# Nanobody substitutions against the head-to-tail stopper

This site on the head-to-tail stopper mixes two kinds of chemistry. Its largely helical surface sets hydrophobic side chains among acidic ones, with a short strand nearby. A binder has to cover the greasy parts without leaving carboxylates cut off from both water and polar partners.

Target sequence: MSDQLTVVIYHNRSRDNFRGYQDDHRLVRVFDYQTKLRSPEAICEHAFMVFNAPEETLEIDDFLLAVGYRERELRSLSVGDVVVIGETAWACDRIGWKHVRLTAEQVTP

Starting nanobody (VHH): QLQLVESGGGLVQAGGSMRLSCAASGSISFIVMGWHRQAPGKQRELVAAIGGKSSKQDDSVKGRFTISRDNTKNTVYLQMNSLKVEDTAVYYCARIPLVNSERTWYWGQGTQVTVSS

Here is the predicted structure of the unmutated complex.
């Protein structure tokens, strides 16, 4: 039986995303994966590390994750982007992560 | 439908070298490929993987095995050096699906590698 959580990565496509996430920003779902990590902090920090680190520095399982992400020509996970863990959403801030609520109007198909 | 055929296995003395080949029936450009092995009574384990620009070996074979590819021949290789008896296994080539879009693995039939002391 799976004991893993689904993690979904949204990129912030608003022009001012560098100032941090705003609840009227436009988001695009770009990637998803499974994790055995449980806490939102650990999951978010791991995602930031994997999607920013040089691939060769990662252990083989994280290497596969990073390669899958980069093969889609995705930019590094950055301030303003959002990590969704199950039903909770966490915006990447300049320091740490902020719990946020996403609306259907924010997500571009 | 991608088909994978391994070759190059056989008997080798400990300390020796062997190169495995995996011929693919179609293009392997932009596909993540890997080599797995399964020793008797053990679960199948990933030993090396290669993407478009980079590769990685599991720590258990680091420094001894090297994965490579030749996209013009649709072939993936595993160079195995400094072989140990513990490396004895059936080696499988695989197409490793991307995490979020494709969950179907494609496997070869395997090639036996036997390392004698």
């Amino acid at each position: 039986m799976s004991d893993q959580l689904t993690v979904v990565i949204y990129h912030n496509r608003s022009r001012d995303n560098f100032r941090g996430y705003q609840d009227d920003h436009r988001l695009v779902r770009v990637f998803d994966y499974q994790t055995k990590l449980r806490s939102p902090e650990a999951i978010c920090e791991h995602a930031f590390m994997v999607f920013n680190a040089p691939e060769e520095t990662l252990e083989i399982d994280d290497f596969l994750l990073a390669v899958g992400y980069r093969e889609r020509e995705l930019r590094s996970l950055s301030v303003g982007d959002v990590v969704v863990i199950g039903e909770t959403a966490w915006a990447c801030d300049r320091i740490g992560w902020k719990h946020v609520r996403l609306t259907a109007e924010q997500v571009t198909p | 439908q991608l088909q994978l055929v391994e070759s190059g296995g056989g008997l080798v003395q400990a300390g020796g070298s062997m190169r495995l080949s995996c011929a693919a029936s179609g293009s392997i450009s932009f596909i993540v490929m890997g080599w797995h092995r399964q020793a008797p009574g053990k679960q199948r384990e990933l030993v090396a993987a290669i993407g478009g620009k980079s590769s990685k070996q599991d720590d258990s074979v680091k420094g001894r095995f090297t994965i490579s590819r030749d996209n013009t021949k649709n072939t993936v290789y595993l160079q195995m050096n400094s072989l140990k008896v513990e490396d004895t296994a059936v080696y499988y080539c695989a197409r490793i699906p991307l995490v979020n879009s494709e969950r179907t693995w494609y496997w070869g039939q395997g090639t036996q590698v036997t390392v004698s002391s």

All structures and changes in binding described here are computed predictions, not measurements. Numbering is sequential along each chain and follows no antibody scheme. Each variant is made from the running best and compared with it, and substitutions always refer to the binder.

## S54L

In CDR2, S54 hydrogen-bonds to target E55 and rests against target F63. With S54L, the nanobody is predicted to be a looser binder than the running best, and serine stays. The variant cannot be placed reliably on the target, but leucine has no hydroxyl to offer E55 and may be too bulky here.

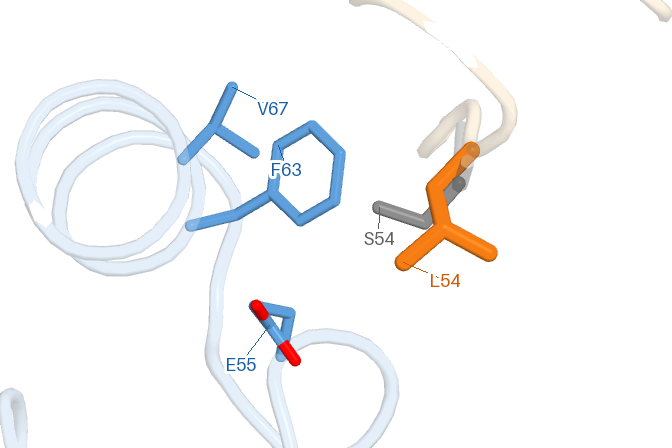
S54L near target E55, F63 and V67, with the old side chain in gray, the new one in orange and target residues in blue. Only one of the repeated predictions is pictured each time, with dashes for its possible hydrogen bonds; only those that persist from model to model count as bonds in the text.

## F30N+I96V

F30 in CDR1 grazes target E71, while I96 in CDR3 lies against target L64. In a word, the prediction for F30N+I96V is neutral, and neither substitution is kept. No dependable structure emerges, though the result suggests that neither original side chain is essential.

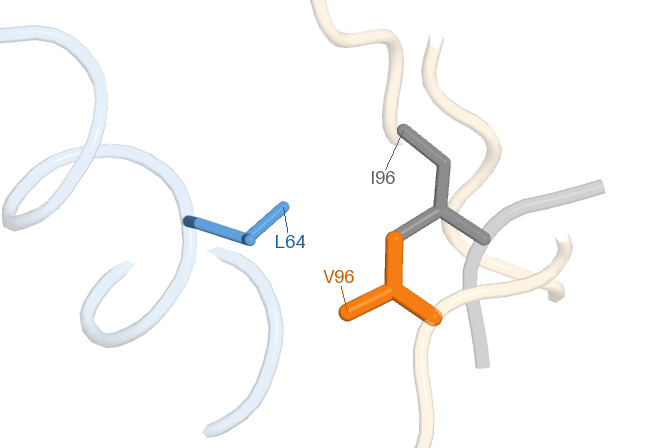
I96V beside target L64.

## S55Q

S55 in CDR2 makes only glancing contact with target F63. S55Q is expected to leave the strength of the complex about unchanged and is not carried forward. The glutamine's placement is uncertain, but a position so marginal to the interface may have little to lose.

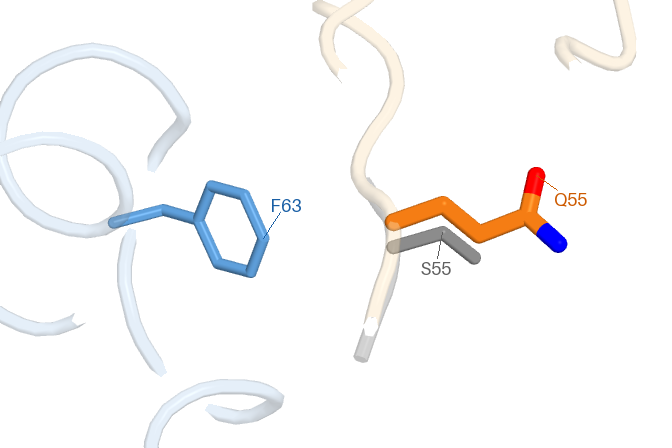
S55Q beside target F63.

## S54Y+K56L

Binder S54 contacts target E55 and F63. Binder K56 hydrogen-bonds to the backbone of target E56 and L58 and lies across I60 and F63. S54Y+K56L gives a looser predicted binder than the running best and is dropped. Its binding geometry is unresolved. Lost hydrogen bonds or crowding by tyrosine could be responsible, and the pair does not separate these.

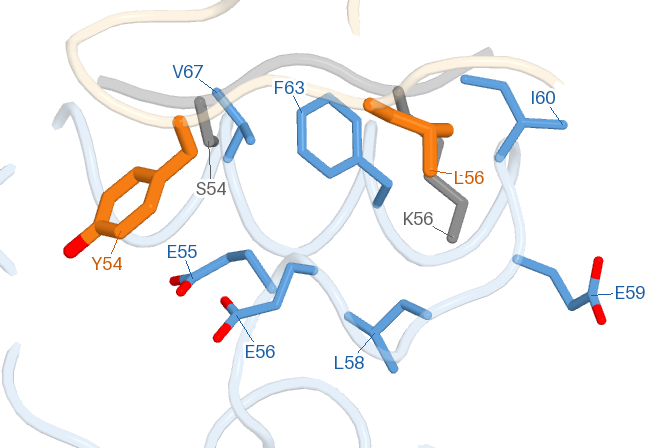
S54Y+K56L with target E55, E56, L58, I60 and F63.

## G52D+N100K

The backbone of G52 in CDR2 hydrogen-bonds to target E71, and N100 in CDR3 skims target V30, F31, D32 and R72. The computed verdict on G52D+N100K is neutral, so the running best stands.

Both new residues sit near like charges, D52 by target E71 and K100 by target R29. Meanwhile, binder A49 gains contact with target F63, and binder L98 with target L64. The added packing may offset the repulsion.

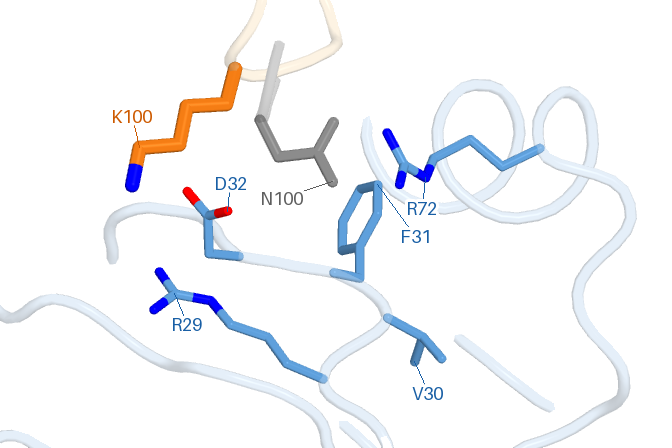
N100K with target R29, V30, F31, D32 and R72.

## D58F+L98T

D58 in CDR2 lightly touches target I60, as L98 in CDR3 does target G68. D58F+L98T is expected to weaken the complex and is set aside. The model settles on no trustworthy arrangement, and the faint original contacts do not explain the loss.

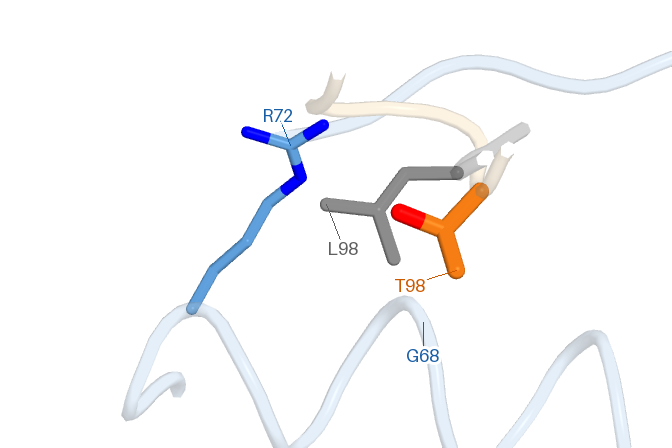
L98T near target G68 and R72, with the variant laid onto the earlier design's pose.

## F30N+K56F

Binder F30 sits at the edge of target E71, while binder K56 bonds to the target backbone at E56 and L58 and covers I60 and F63. With F30N+K56F, the nanobody is modelled as about as tight a binder as the running best, which stays in place.

F56 keeps the hydrophobic contacts but loses the hydrogen bonds, and the binder shifts. Its L98 meets target V67 and its N100 bonds to target D32, while its G52 lets go of target E71. These gains and losses plausibly cancel.

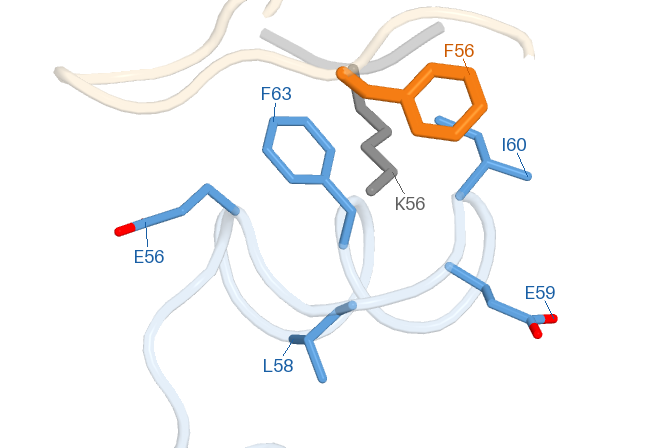
K56F with target E56, L58, E59, I60 and F63.

## Q57M

Q57 in CDR2 only brushes target I60. Neutral is the word for the predicted effect of Q57M, and it is not kept. Methionine makes equally little contact with I60, which may be why its greasier side chain brings no benefit, even though binder A49 gains contact with target F63.

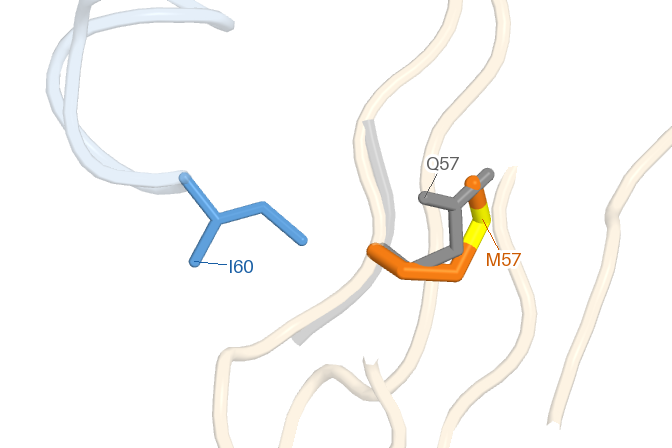
Q57M beside target I60.

## G52P

Binder G52 has no side chain and meets target E71 through a backbone hydrogen bond. G52P is expected to strengthen the complex, and this variant becomes the running best.

Proline gives up that bond and only just reaches target V67. Elsewhere, binder A49 settles against target F63 as binder S54 leaves it, and binder L98 meets target V67. With so little direct contact, proline probably helps by restricting CDR2 to a shape that suits the site.

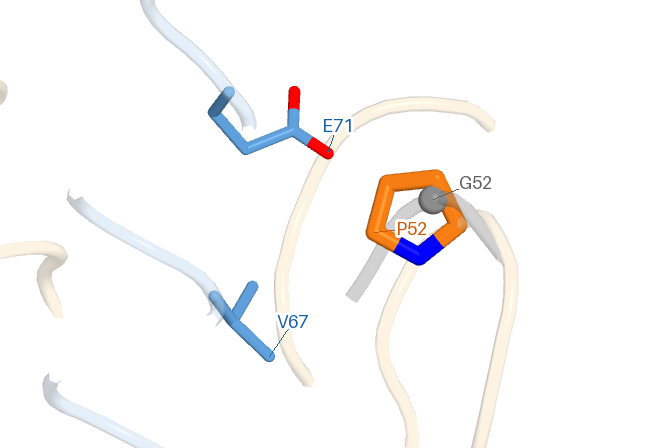
G52P with target V67 and E71.

## P52I+S54T

Binder P52 now grazes target V67, and binder S54 still bonds to target E55. P52I+S54T yields a looser computed binder than the running best and is dropped.

I52 leans on target E71, while T54 keeps the E55 bond and touches target F63, so the contacts alone do not explain the decline. Losing proline's rigidity or adding β-branched side chains may disfavor the loop's bound shape.

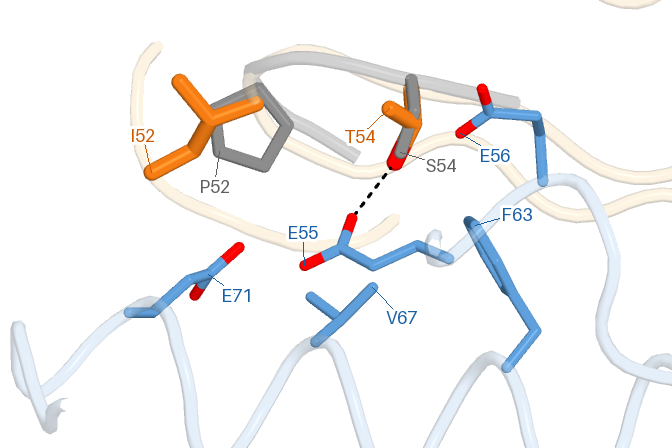
P52I+S54T with target E55, E56, F63, V67 and E71.

## S54E

Binder S54 offers a small, uncharged hydrogen-bond partner to target E55. In a word, the prediction for S54E is worse, and serine remains.

The glutamate rests on target F63 but loses the E55 bond and lies near target E56. Binder D59 also approaches target E59, binder A49 leaves F63, and binder N100 meets target R72. Trading a hydrogen bond for repulsion between acids is the likely cost.

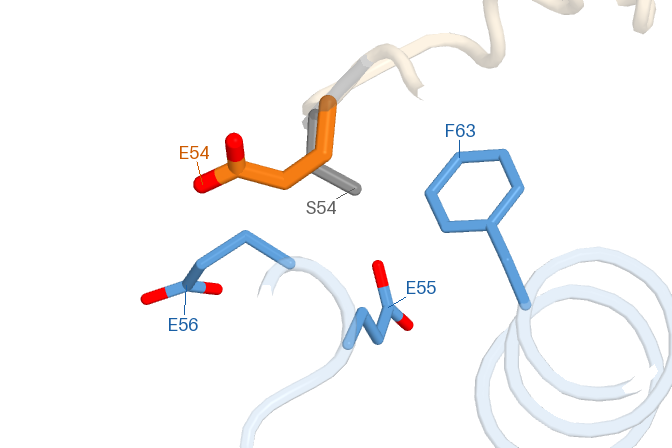
S54E with target E55, E56 and F63.

## S54K+Q57L

Binder S54 bonds to target E55, and binder Q57 has marginal contact with target I60. S54K+Q57L is expected to weaken the complex greatly and is discarded.

No reliable structure is available. Lysine might seem suited to the nearby acids, but the result fits a preference for a small residue at position 54, although Q57L may share the blame.

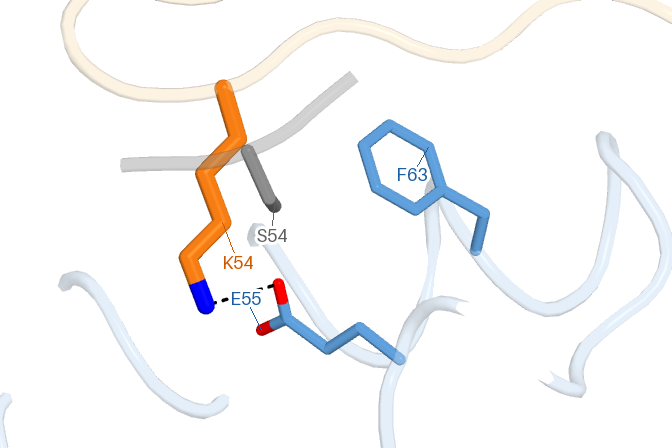
S54K with target E55 and F63.

## I96P+N100S

In the running best, binder I96 lies against target L64. Binder N100 rests on target F31 and hydrogen-bonds to both the backbone and side chain of target D32. I96P+N100S produces a tighter predicted binder and becomes the running best.

S100 pairs backbone to backbone with target D32, makes further hydrogen bonds to D32 and Q34, and contacts Y33. P96 hardly reaches target L64. In CDR1, I31 gains contact with target E71, while V32 meets target V67 and bonds to E71 through its backbone. Binder K56 and L98 lose contact with target E59 and V67, respectively. A reshaped CDR3 may seat both CDR1 and CDR3 better, but neither substitution can be credited alone.

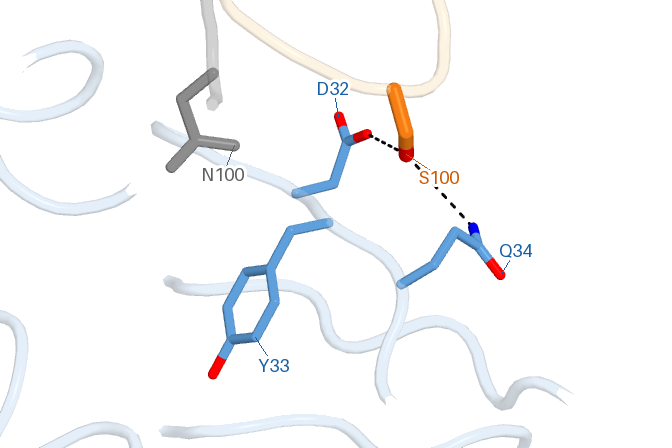
N100S with target D32, Y33 and Q34, the old binder laid onto the new pose.

## I31R+R95Y

Both binder residues engage target E71, I31 by packing and R95 in CDR3 through a salt bridge. The computed verdict on I31R+R95Y is far worse, and the running best stands.

Y95 finds no stable contact, and R31 scarcely reaches E71. Binder V32 and L98 stop packing against E71, and binder S100 loses a backbone bond to target D32. New contacts from binder S54 to target E55 and binder W105 to target L64 do not compensate. The lost salt bridge is a likely cause, though R95Y is not tested alone.

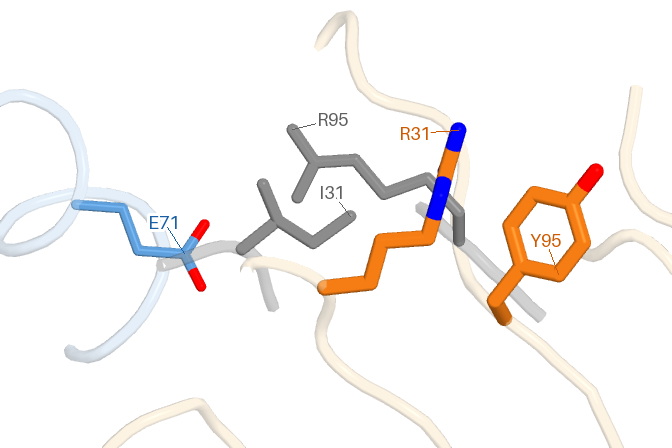
I31R+R95Y around target E71.

## I31K+S100G

Binder I31 lies against target E71, while binder S100 hydrogen-bonds to target D32 and Q34 and touches Y33. I31K+S100G is expected to strengthen the complex, and both substitutions enter the running best.

K31 maintains the packing on E71, whereas G100 only grazes D32, so the contacts do not account for the gain. Lysine may complement the acidic surface even without a salt bridge, or glycine may relax CDR3.

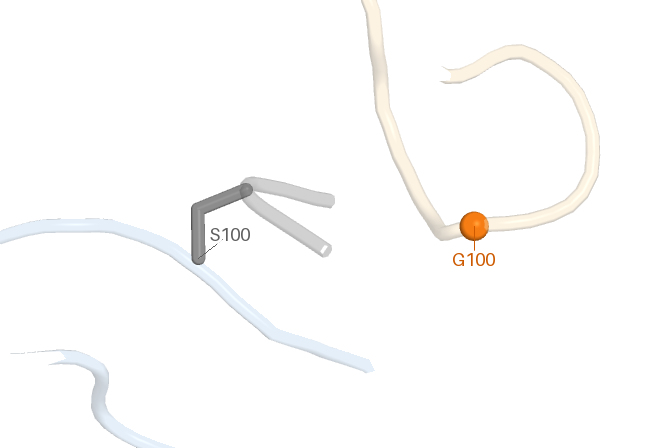
S100G, with the old binder laid onto the new pose and no target residue close enough to draw.

## V32D+K56N

Binder V32 nestles against target V67 and E71, with a backbone hydrogen bond to the latter. Binder K56 bonds to the target backbone at E56 and L58 and covers I60 and F63. V32D+K56N gives a far looser predicted binder than the running best and is dropped.

The bound arrangement is uncertain. Aspartate would bring negative charge close to E71, and asparagine would offer less reach and hydrophobic surface than lysine. Either could contribute.

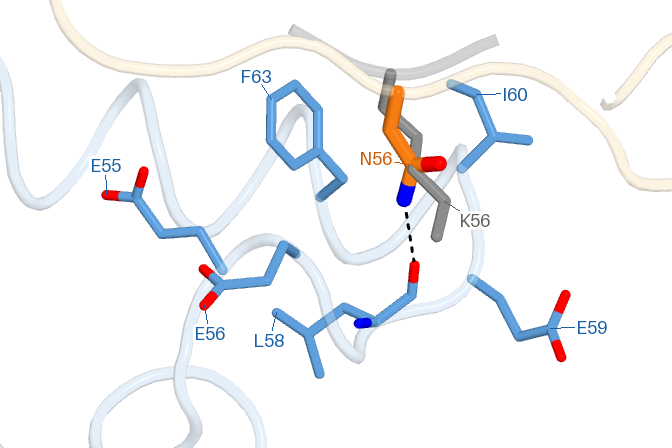
K56N with target E55, E56, L58, E59, I60 and F63.

## V32Y+G100R

Binder V32 contacts target V67 and E71, while binder G100 just brushes target D32. Summed up, the prediction for V32Y+G100R is much worse, and neither substitution is kept.

The variant has no dependable placement. Tyrosine may be too large for the space valine fills against the helix, and arginine may disturb CDR3, but their effects cannot be separated.

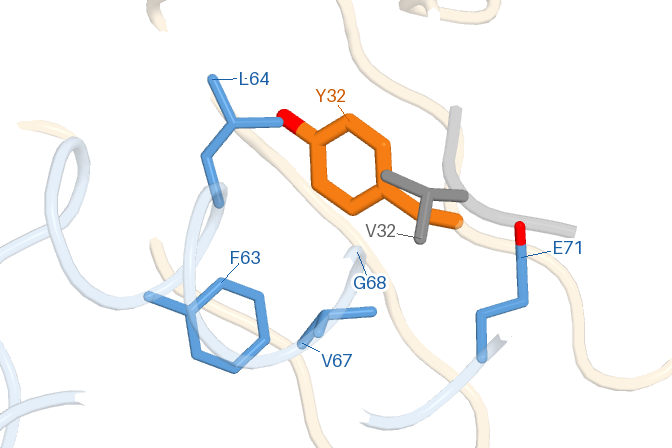
V32Y with target F63, L64, V67, G68 and E71.

## I31K+G52P+I96P+N100G taken together

The best design overall carries these substitutions relative to the start. It is predicted to bind far better than the starting nanobody, and its interface is modelled with confidence.

Final sequence: QLQLVESGGGLVQAGGSMRLSCAASGSISFKVMGWHRQAPGKQRELVAAIGPKSSKQDDSVKGRFTISRDNTKNTVYLQMNSLKVEDTAVYYCARPPLVGSERTWYWGQGTQVTVSS

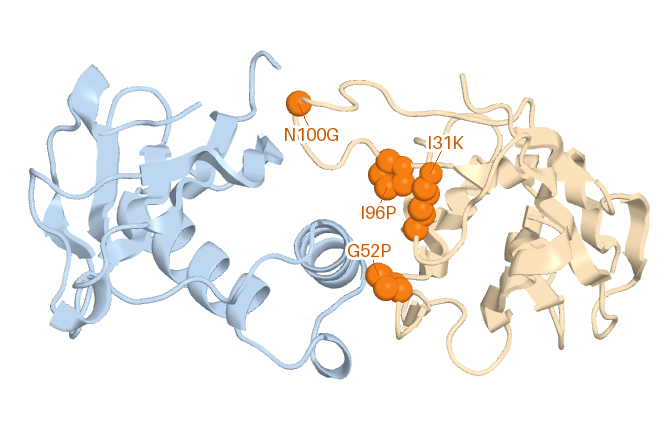
The whole final complex, with the target in pale blue, the binder in pale orange and side chains that differ from the start as orange spheres.

## What this target wants from a binder

The predictions favor hydrophobic cover along the target's helical face. Binder L46 covers target I60 and L64, binder A49 meets F63, and binder V32 meets V67. From CDR3, L98 lies on target G68, E71 and R72, and V99 on target F31 and R72.

Target E71 is the polar hub, receiving a salt bridge from binder R95, a backbone hydrogen bond from V32, and packing from K31 and P52. At the other end of the site, the predictions favor a small hydroxyl side chain at binder position 54 to pair with target E55. Binder position 56 appears to need enough hydrophobic surface to span target I60 and F63. Lysine adds hydrogen bonds there, but phenylalanine is tolerated alongside F30N.

Loop shape also seems to matter. Proline is favored at binder position 52 on its own, while P96, K31 and G100 are supported only as members of pairs. More contacts do not always mean tighter predicted binding.

The predictions argue most directly against replacing binder S54, since every variant that enlarges it fares worse. On the evidence of paired substitutions, they also advise against acidic or bulky residues at binder position 32, changing D58 and L98 together, and removing R95.